# Reading a nanobody interface on Holliday junction resolvase

The nanobody covered a surface of Holliday junction resolvase made of adjoining strands, their loops and a neighboring helix, where greasy side chains lay among arginines and lysines.

Target sequence: MFSNKKGYRVERKIRLMLSESGWHVIRSGGSLGEYDLIAFKRKKCVFFQVKSTSKKSLYYYGYSKPSFFGFPFLLVVDFGYGNIRILKPKKRVRSTEGEKFKEYLRKNT

Starting nanobody: QVQLQESGGGLVQAGGSLRLSCAAAGRTSSIKAYGWFRQAPGKEREFVGTMFLKDGSTYYADSVKGRFIISRDNAKNTVYLQMNSLKPEDTAVYYCAAYLRSGGGGDDQDYWGQGTQVTVSS

Folding the sequences together gives this model.
């Protein structure tokens, strides 16, 4: 019950952060498949899977290739307390790995 | 607040062409982008392509790039998917999506049609 609300809240937060940074964002359309969001800015298109955890590590068993439909595929993990990380998918993601999501958004203006 | 109706699906031989239409009704002035997706039986819904209305930019999945073209008729609030050089692997139900700009503080909204069947025979 609470995990579903937390999942929606985190996905919505990531979507809003992307939108505020000038990305156009669309959802997967009810699929529980390999990605949650598709984001577009200028000539860039990126597929995202969004995860969250209260732990210091996330174990990820989803789609593991670095591209999807010919576009980059990235994992966005919200570890809480403002620590949101973006990286290529891997099975174990520590809260100190990857790039800070806000830095990613700033670099891709 | 937005209703979408796909049409133009049908049976076509491999190598043939087909044009799908997606007619939008309702609060169409808020639409920022149209998307095309497809779903074959037993598979996840697959991204096909999208068009952003502000600058007309388009993006296509690698599997359809160079064969499919998204275009739009502003006067009719209709987006099209021109499908050329069709392959049996293109067989699917094709869905149109419309994406509206988020209002202040509200969620972005997306609307979907009911789909149109495309069948490509070998």
């Amino acid at each position: 019950m609470f995990s579903n609300k937390k999942g929606y809240r985190v996905e919505r937060k990531i979507r809003l952060m992307l939108s505020e940074s000038g990305w156009h964002v669309i959802r997967s359309g009810g699929s529980l498949g390999e990605y949650d969001l598709i984001a577009f800015k200028r000539k860039k298109c990126v597929f995202f899977q969004v995860k969250s955890t209260s732990k210091k590590s996330l174990y990820y068993y989803g789609y593991s290739k670095p591209s999807f439909f010919g576009f980059p595929f990235l994992l966005v993990v919200d570890f809480g307390y403002g620590n949101i990380r973006i990286l290529k998918p891997k099975k174990r993601v520590r809260s100190t790995e990857g790039e800070k999501f806000k830095e990613y958004l700033r670099k891709n203006t | 607040q937005v209703q979408l109706q796909e049409s133009g699906g049908g049976l076509v031989q491999a190598g043939g062409s087909l044009r799908l239409s997606c007619a939008a009704a309702g609060r169409t002035s808020s639409i920022k982008a149209y998307g095309w997706f497809r779903q074959a039986p037993g598979k996840e819904r697959e991204f096909v392509g999208t068009m952003f209305l502000k600058d007309g930019s388009t993006y296509y999945a690698d599997s359809v790039k160079g064969r499919f073209i998204i275009s739009r008729d502003n006067a009719k609030n209709t987006v099209y998917l021109q499908m050329n050089s069709l392959k049996p692997e293109d067989t699917a139900v094709y869905y149109c999506a419309a994406y509206l700009r988020s209002g202040g503080g509200g969620d972005d909204q997306d609307y979907w049609g009911q789909g149109t069947q495309v069948t490509v025979s070998s």

Numbering runs sequentially along each chain, without an antibody scheme. Every structure and outcome here came from computation, and no affinity was measured. Each round edited the parent, meaning the best design up to that point.

## 1. Asp110Tyr

In the binder's CDR3, Asp110 formed a salt bridge with target Arg27. Predicted affinity fell sharply with tyrosine, and the parent was kept. No reliable pose emerged, plausibly because a bulky neutral ring could not replace the charge pairing.

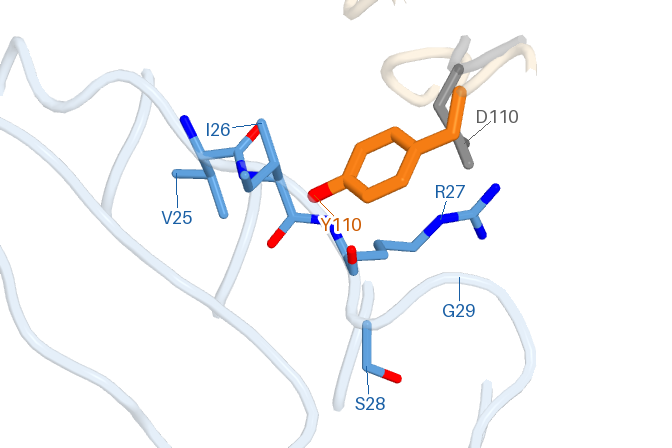
Asp110Tyr overlaid on the parent's pose near target Val25 to Gly29, with the old side chain gray, the new one orange and target residues blue. The close-ups each come from a single predicted structure, whose polar contacts are dashed; the text follows the consensus of the predictions, so the two can differ.

## 2. Lys32Tyr

Lys32, in CDR1, had no consistent contact with the target. Tyrosine was expected to help, and this design became the parent. The ring only grazed target Val25 and Ile26, but binder Tyr99 gained a hydrogen bond to the target's Arg27 backbone. Removing a positive charge near a basic surface may also have contributed.

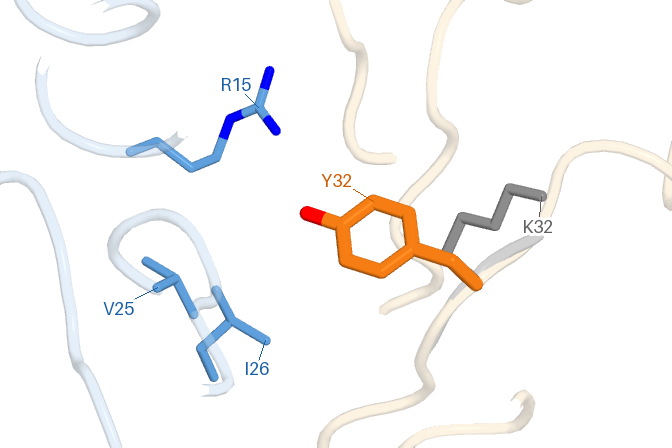
Lys32Tyr near target Arg15, Val25 and Ile26, with the old binder overlaid on the new pose.

## 3. Gly106Pro

The backbone of CDR3 Gly106 hydrogen-bonded to target Arg12. Proline was predicted to be tolerated, with no gain, so glycine stayed. Proline made no lasting contact, suggesting that this bond mattered little.

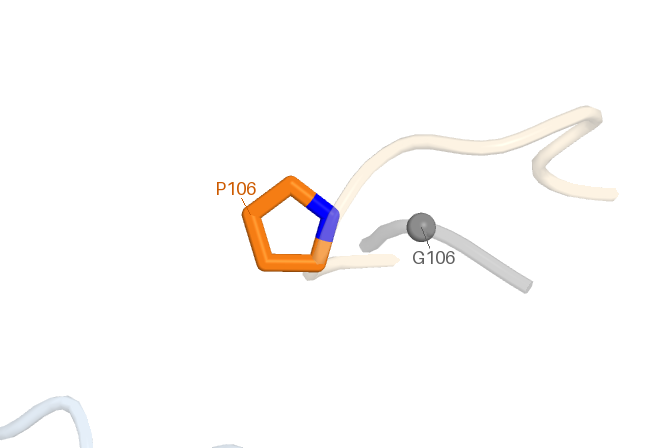
Gly106Pro, with no target residue near enough to draw.

## 4. Phe52Ser

CDR2 Phe52 rested against target His24, Val25, Ile26 and Phe40. Serine was strongly disfavored by the calculation and was discarded. The complex could not be modelled confidently; a small polar side chain probably left this largely hydrophobic patch uncovered.

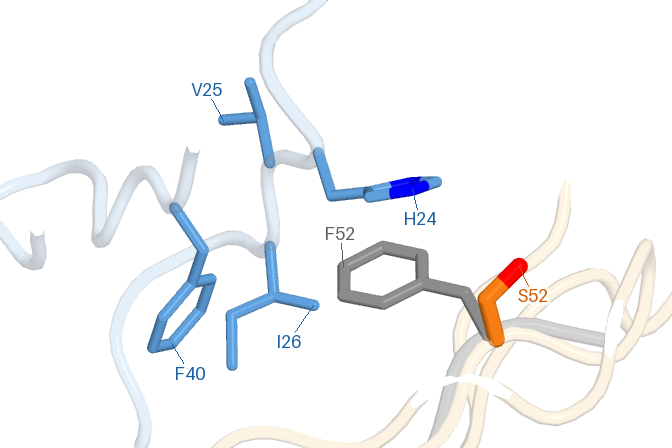
Phe52Ser overlaid on the parent's pose beside target His24, Val25, Ile26 and Phe40.

## 5. Tyr32Met

Binder Tyr32 lightly touched target Val25 and Ile26. The methionine variant was predicted to bind worse, so tyrosine remained. Methionine brushed only Val25, and binder Tyr99 lost its contacts with target Arg27. Since methionine is also neutral, tyrosine apparently offered more than charge removal, perhaps by steadying CDR3.

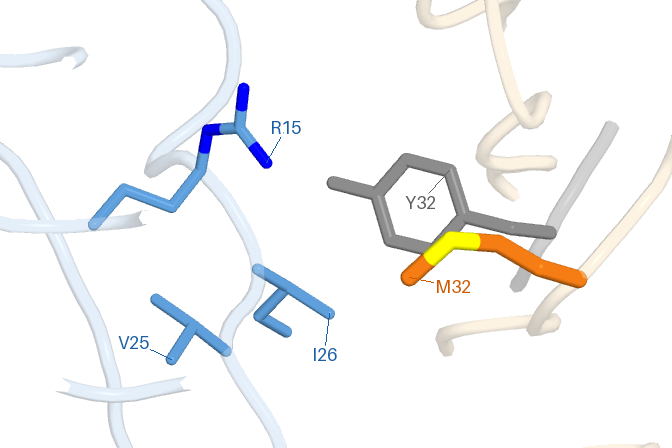
Tyr32Met near target Arg15, Val25 and Ile26.

## 6. Asp107Glu

CDR3 Asp107 lay against target Tyr8 in this parent. Glutamate left predicted affinity about level and was not adopted. It kept both the charge and the Tyr8 contact, so its extra length seemed to add little.

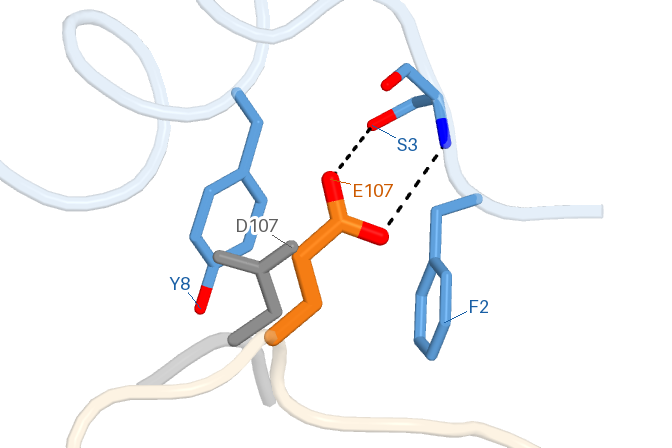
Asp107Glu near target Phe2, Ser3 and Tyr8.

## 7. Tyr99Met

CDR3 Tyr99 packed against target Ile26 and Arg27 and hydrogen-bonded to the latter's backbone. Methionine was predicted to be very damaging, and the parent stood. Only the Ile26 contact survived, suggesting that a flexible chain could not span this strand as the ring had.

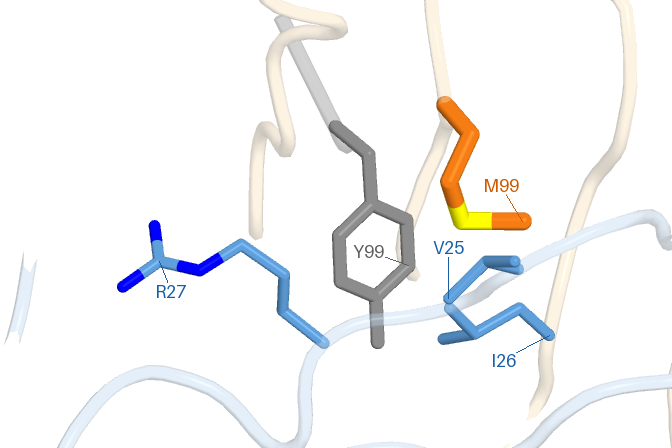
Tyr99Met beside target Val25, Ile26 and Arg27.

## 8. Ser57Tyr

CDR2 Ser57 just reached target His24. With tyrosine, predicted affinity rose, and the edit was carried forward. The ring lay against target His24 and Phe40, with a hydrogen bond to the Arg42 backbone. Binder Tyr59 shifted off His24 toward target Lys44, Cys45 and Phe71. This broader coverage apparently outweighed the loss of binder Tyr99's hydrogen bond.

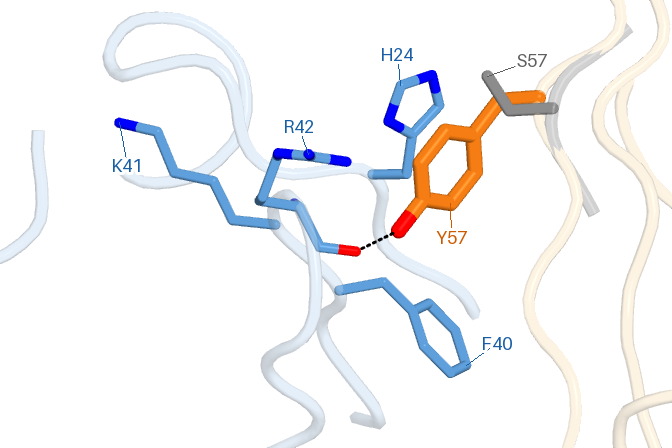
Ser57Tyr beside target His24, Phe40, Lys41 and Arg42.

## 9. Tyr57Leu and Tyr59Asp

Binder Tyr57 held the contacts just described, while its CDR2 neighbor Tyr59 touched target Phe40, Lys43, Lys44, Cys45 and Phe71 and hydrogen-bonded to the Lys43 backbone. Together, the edits were expected to hurt badly, and both were dropped. No dependable pose was found. Losing both rings probably stripped away much packing, though neither edit could be blamed individually.

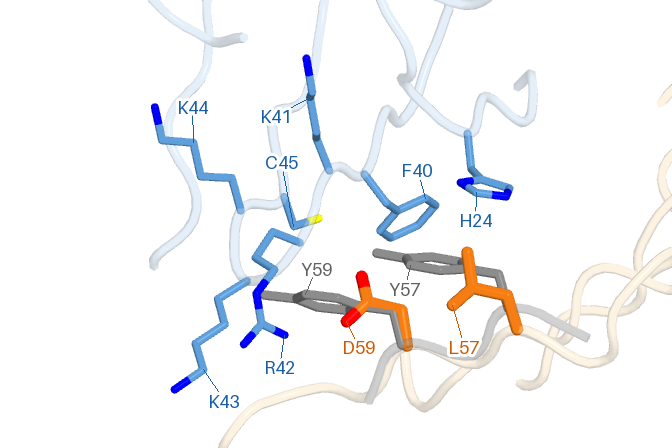
Tyr57Leu and Tyr59Asp overlaid on the parent's pose near target His24 and Phe40 to Cys45.

## 10. Asp55Glu

CDR2 Asp55 hydrogen-bonded to target His24. Glutamate was predicted to bind far worse, leaving the parent unchanged. It touched His24 without the hydrogen bond, and binder Tyr57 lost its hold on target Phe40 and Arg42. The longer side chain may have displaced CDR2, which contacts gained elsewhere did not offset.

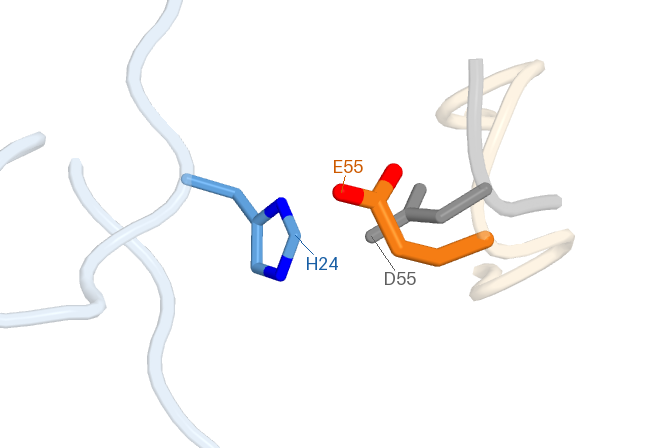
Asp55Glu beside target His24.

## 11. Tyr59Phe and Asp107Glu

Binder Tyr59 still covered the target's Phe40 patch and bonded to its Lys43 backbone, while binder Asp107 touched target Tyr8. The pair was favored by the calculation and entered the parent. Phe59 preserved the packing without the hydrogen bond, and Glu107 added a salt bridge to target Arg27. Glutamate alone had been neutral in round 6, but on a different parent, so the credit could not be divided.

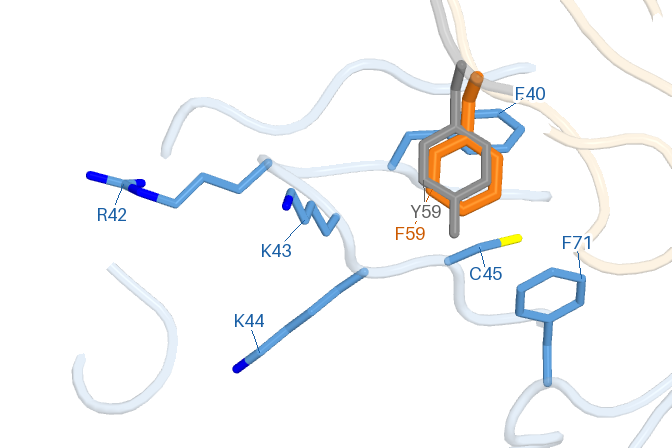
Tyr59Phe beside target Phe40, Lys43, Lys44, Cys45 and Phe71.

## 12. Gly106Phe

Binder Gly106 now made only glancing contact with target Arg12. Phenylalanine was predicted to be advantageous, giving a new parent. It settled onto the target helix at Arg15, Leu16 and Ser19, probably burying surface that glycine could not. Other changes may have helped: binder Asp108 gained a salt bridge with target Arg12, and binder Arg101 left the like-charged target Arg15.

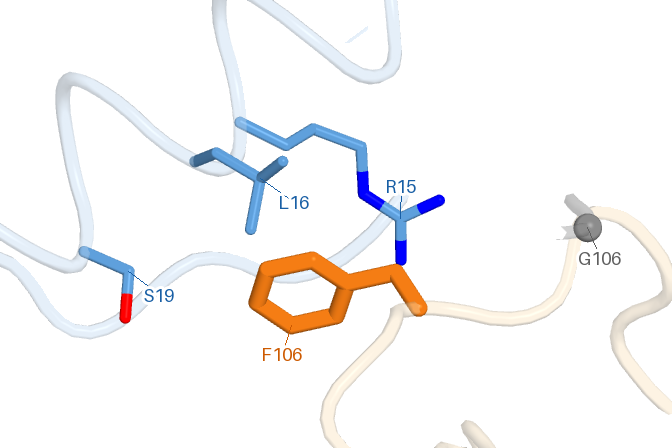
Gly106Phe near target Arg15, Leu16 and Ser19, with the old binder overlaid on the new pose.

## 13. Ala33Phe

CDR1 Ala33 sat at the edge of contact with target Ile26. Predicted affinity dropped steeply with phenylalanine, so alanine was retained. The pose became uncertain, perhaps because the ring had no room. A light contact need not mean a vacant pocket.

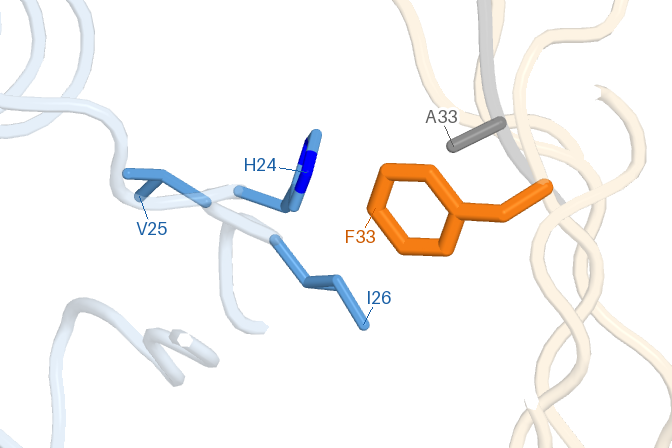
Ala33Phe near target His24, Val25 and Ile26.

## 14. Phe52Tyr

Binder Phe52 still covered target His24, Val25, Ile26 and Phe40. The calculation heavily disfavored tyrosine, which was not kept. No convincing pose was obtained. Taken with round 4, this suggested a snug nonpolar site that accepted neither a smaller polar residue nor an added hydroxyl.

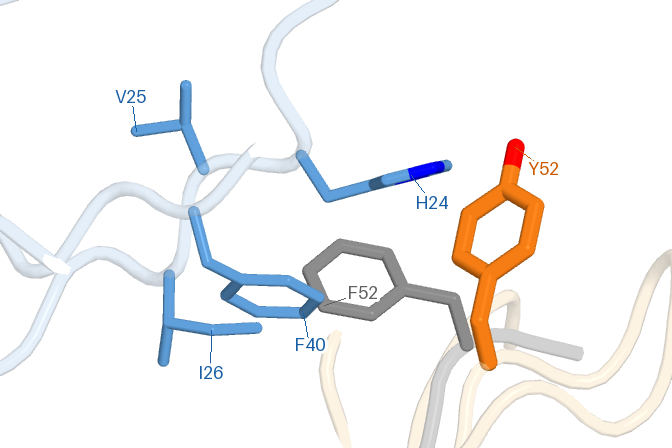
Phe52Tyr beside target His24, Val25, Ile26 and Phe40.

## 15. Tyr57Ser

Binder Tyr57 packed against target His24 and Phe40 and bonded to the Arg42 backbone. Returning to serine was expected to hurt, and tyrosine stayed. Serine merely grazed His24, while binder Phe59 slid toward His24 and off target Lys43 and Lys44. Tyr57 thus seemed to help position its neighbor.

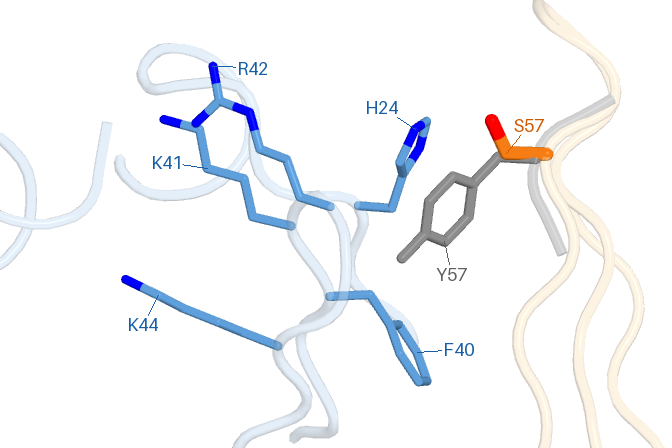
Tyr57Ser near target His24, Phe40, Lys41, Arg42 and Lys44.

## 16. Tyr57Lys

This edit replaced the same ring over target His24 and Phe40, along with its bond to Arg42. Predicted affinity fell, and the parent was retained. Lysine scarcely touched His24, and binder Phe59 lost target Lys43, Lys44 and Cys45. Length apparently could not substitute for a ring, and a positive charge probably suited this basic region poorly.

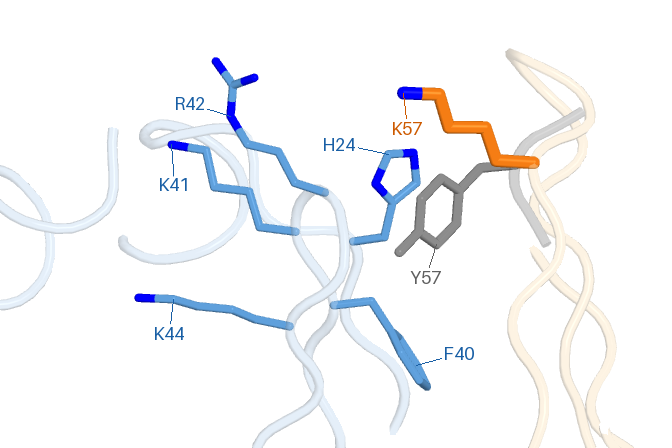
Tyr57Lys near target His24, Phe40, Lys41, Arg42 and Lys44.

## 17. Tyr99Met

In this parent, binder Tyr99 lay on target Ile26 and Arg27 and had regained its bond to the Arg27 backbone. Methionine was predicted to be damaging, though less so than in round 7, and was set aside. It again touched only Ile26, and binder Phe106 came off the target helix, suggesting that the ring also organized CDR3.

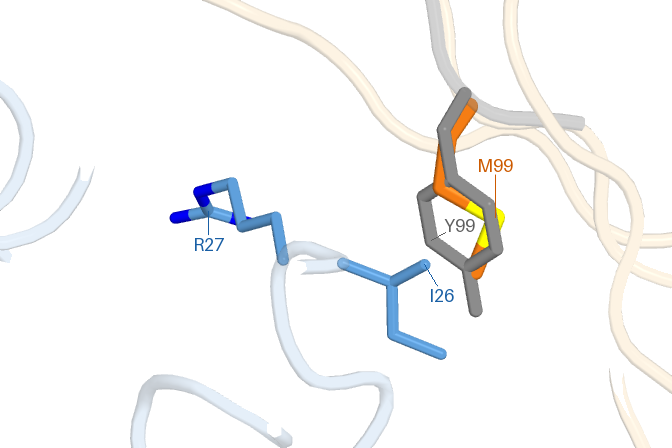
Tyr99Met beside target Ile26 and Arg27.

## 18. Tyr99Phe

This edit removed only the hydroxyl from binder Tyr99, which touched target Ile26 and Arg27. Predicted binding was essentially unchanged, so the parent stayed. Phenylalanine kept the packing without the backbone hydrogen bond, implying that the ring mattered more than the hydroxyl.

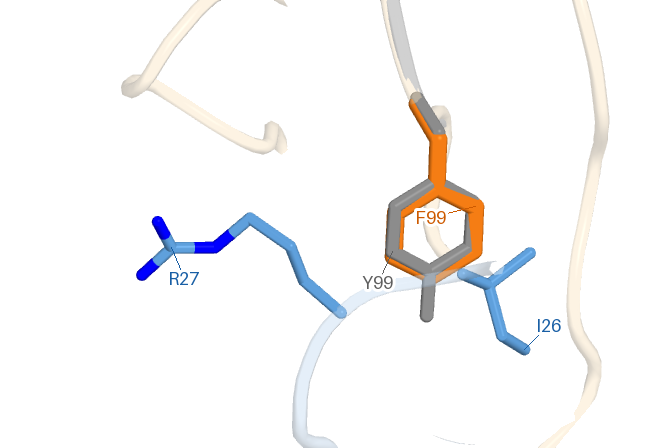
Tyr99Phe beside target Ile26 and Arg27.

## What the predictions favor on this target

The best design came from round 12 and carried Lys32Tyr, Ser57Tyr, Tyr59Phe, Gly106Phe and Asp107Glu. It had a confidently modelled interface and was predicted to bind far better than the starting nanobody.

Final nanobody: QVQLQESGGGLVQAGGSLRLSCAAAGRTSSIYAYGWFRQAPGKEREFVGTMFLKDGYTFYADSVKGRFIISRDNAKNTVYLQMNSLKPEDTAVYYCAAYLRSGGGFEDQDYWGQGTQVTVSS

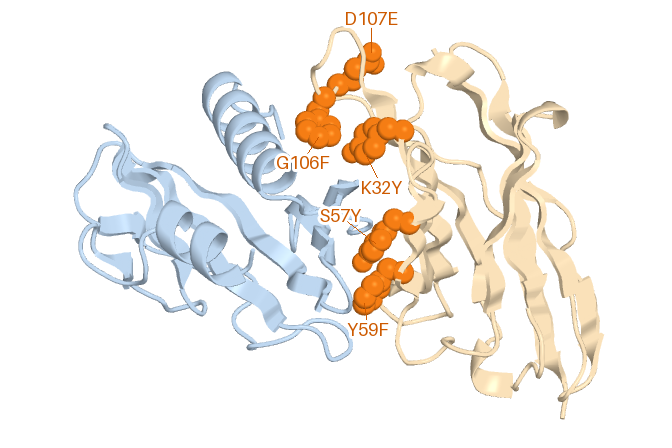
The final complex, with the target pale blue, the binder pale orange and side chains differing from the start as orange spheres.

The predictions favored aromatic cover over the target's His24 to Arg27 strand and Phe40. On the binder, that meant phenylalanine at 52, tyrosine at 57, and either ring at 59 and 99. Binder Phe106 extended that cover to the helix, while Tyr32 ended up hydrogen-bonded to target Arg15 and the Val25 backbone. The framework's Phe37 and Phe47 packed against target Ile38 but were never varied.

Around this core, the calculations favored acidic binder residues: Asp110 paired with target Arg27 and the short Asp55 with target His24. Binder Asp108, which was not edited, paired with target Arg12, and position 107 accepted either acid.

The changes to avoid, by these predictions, were replacing the rings with small or flexible side chains, adding a hydroxyl at 52, enlarging 33 to phenylalanine, lengthening 55, and trading the charge at 110 for bulk.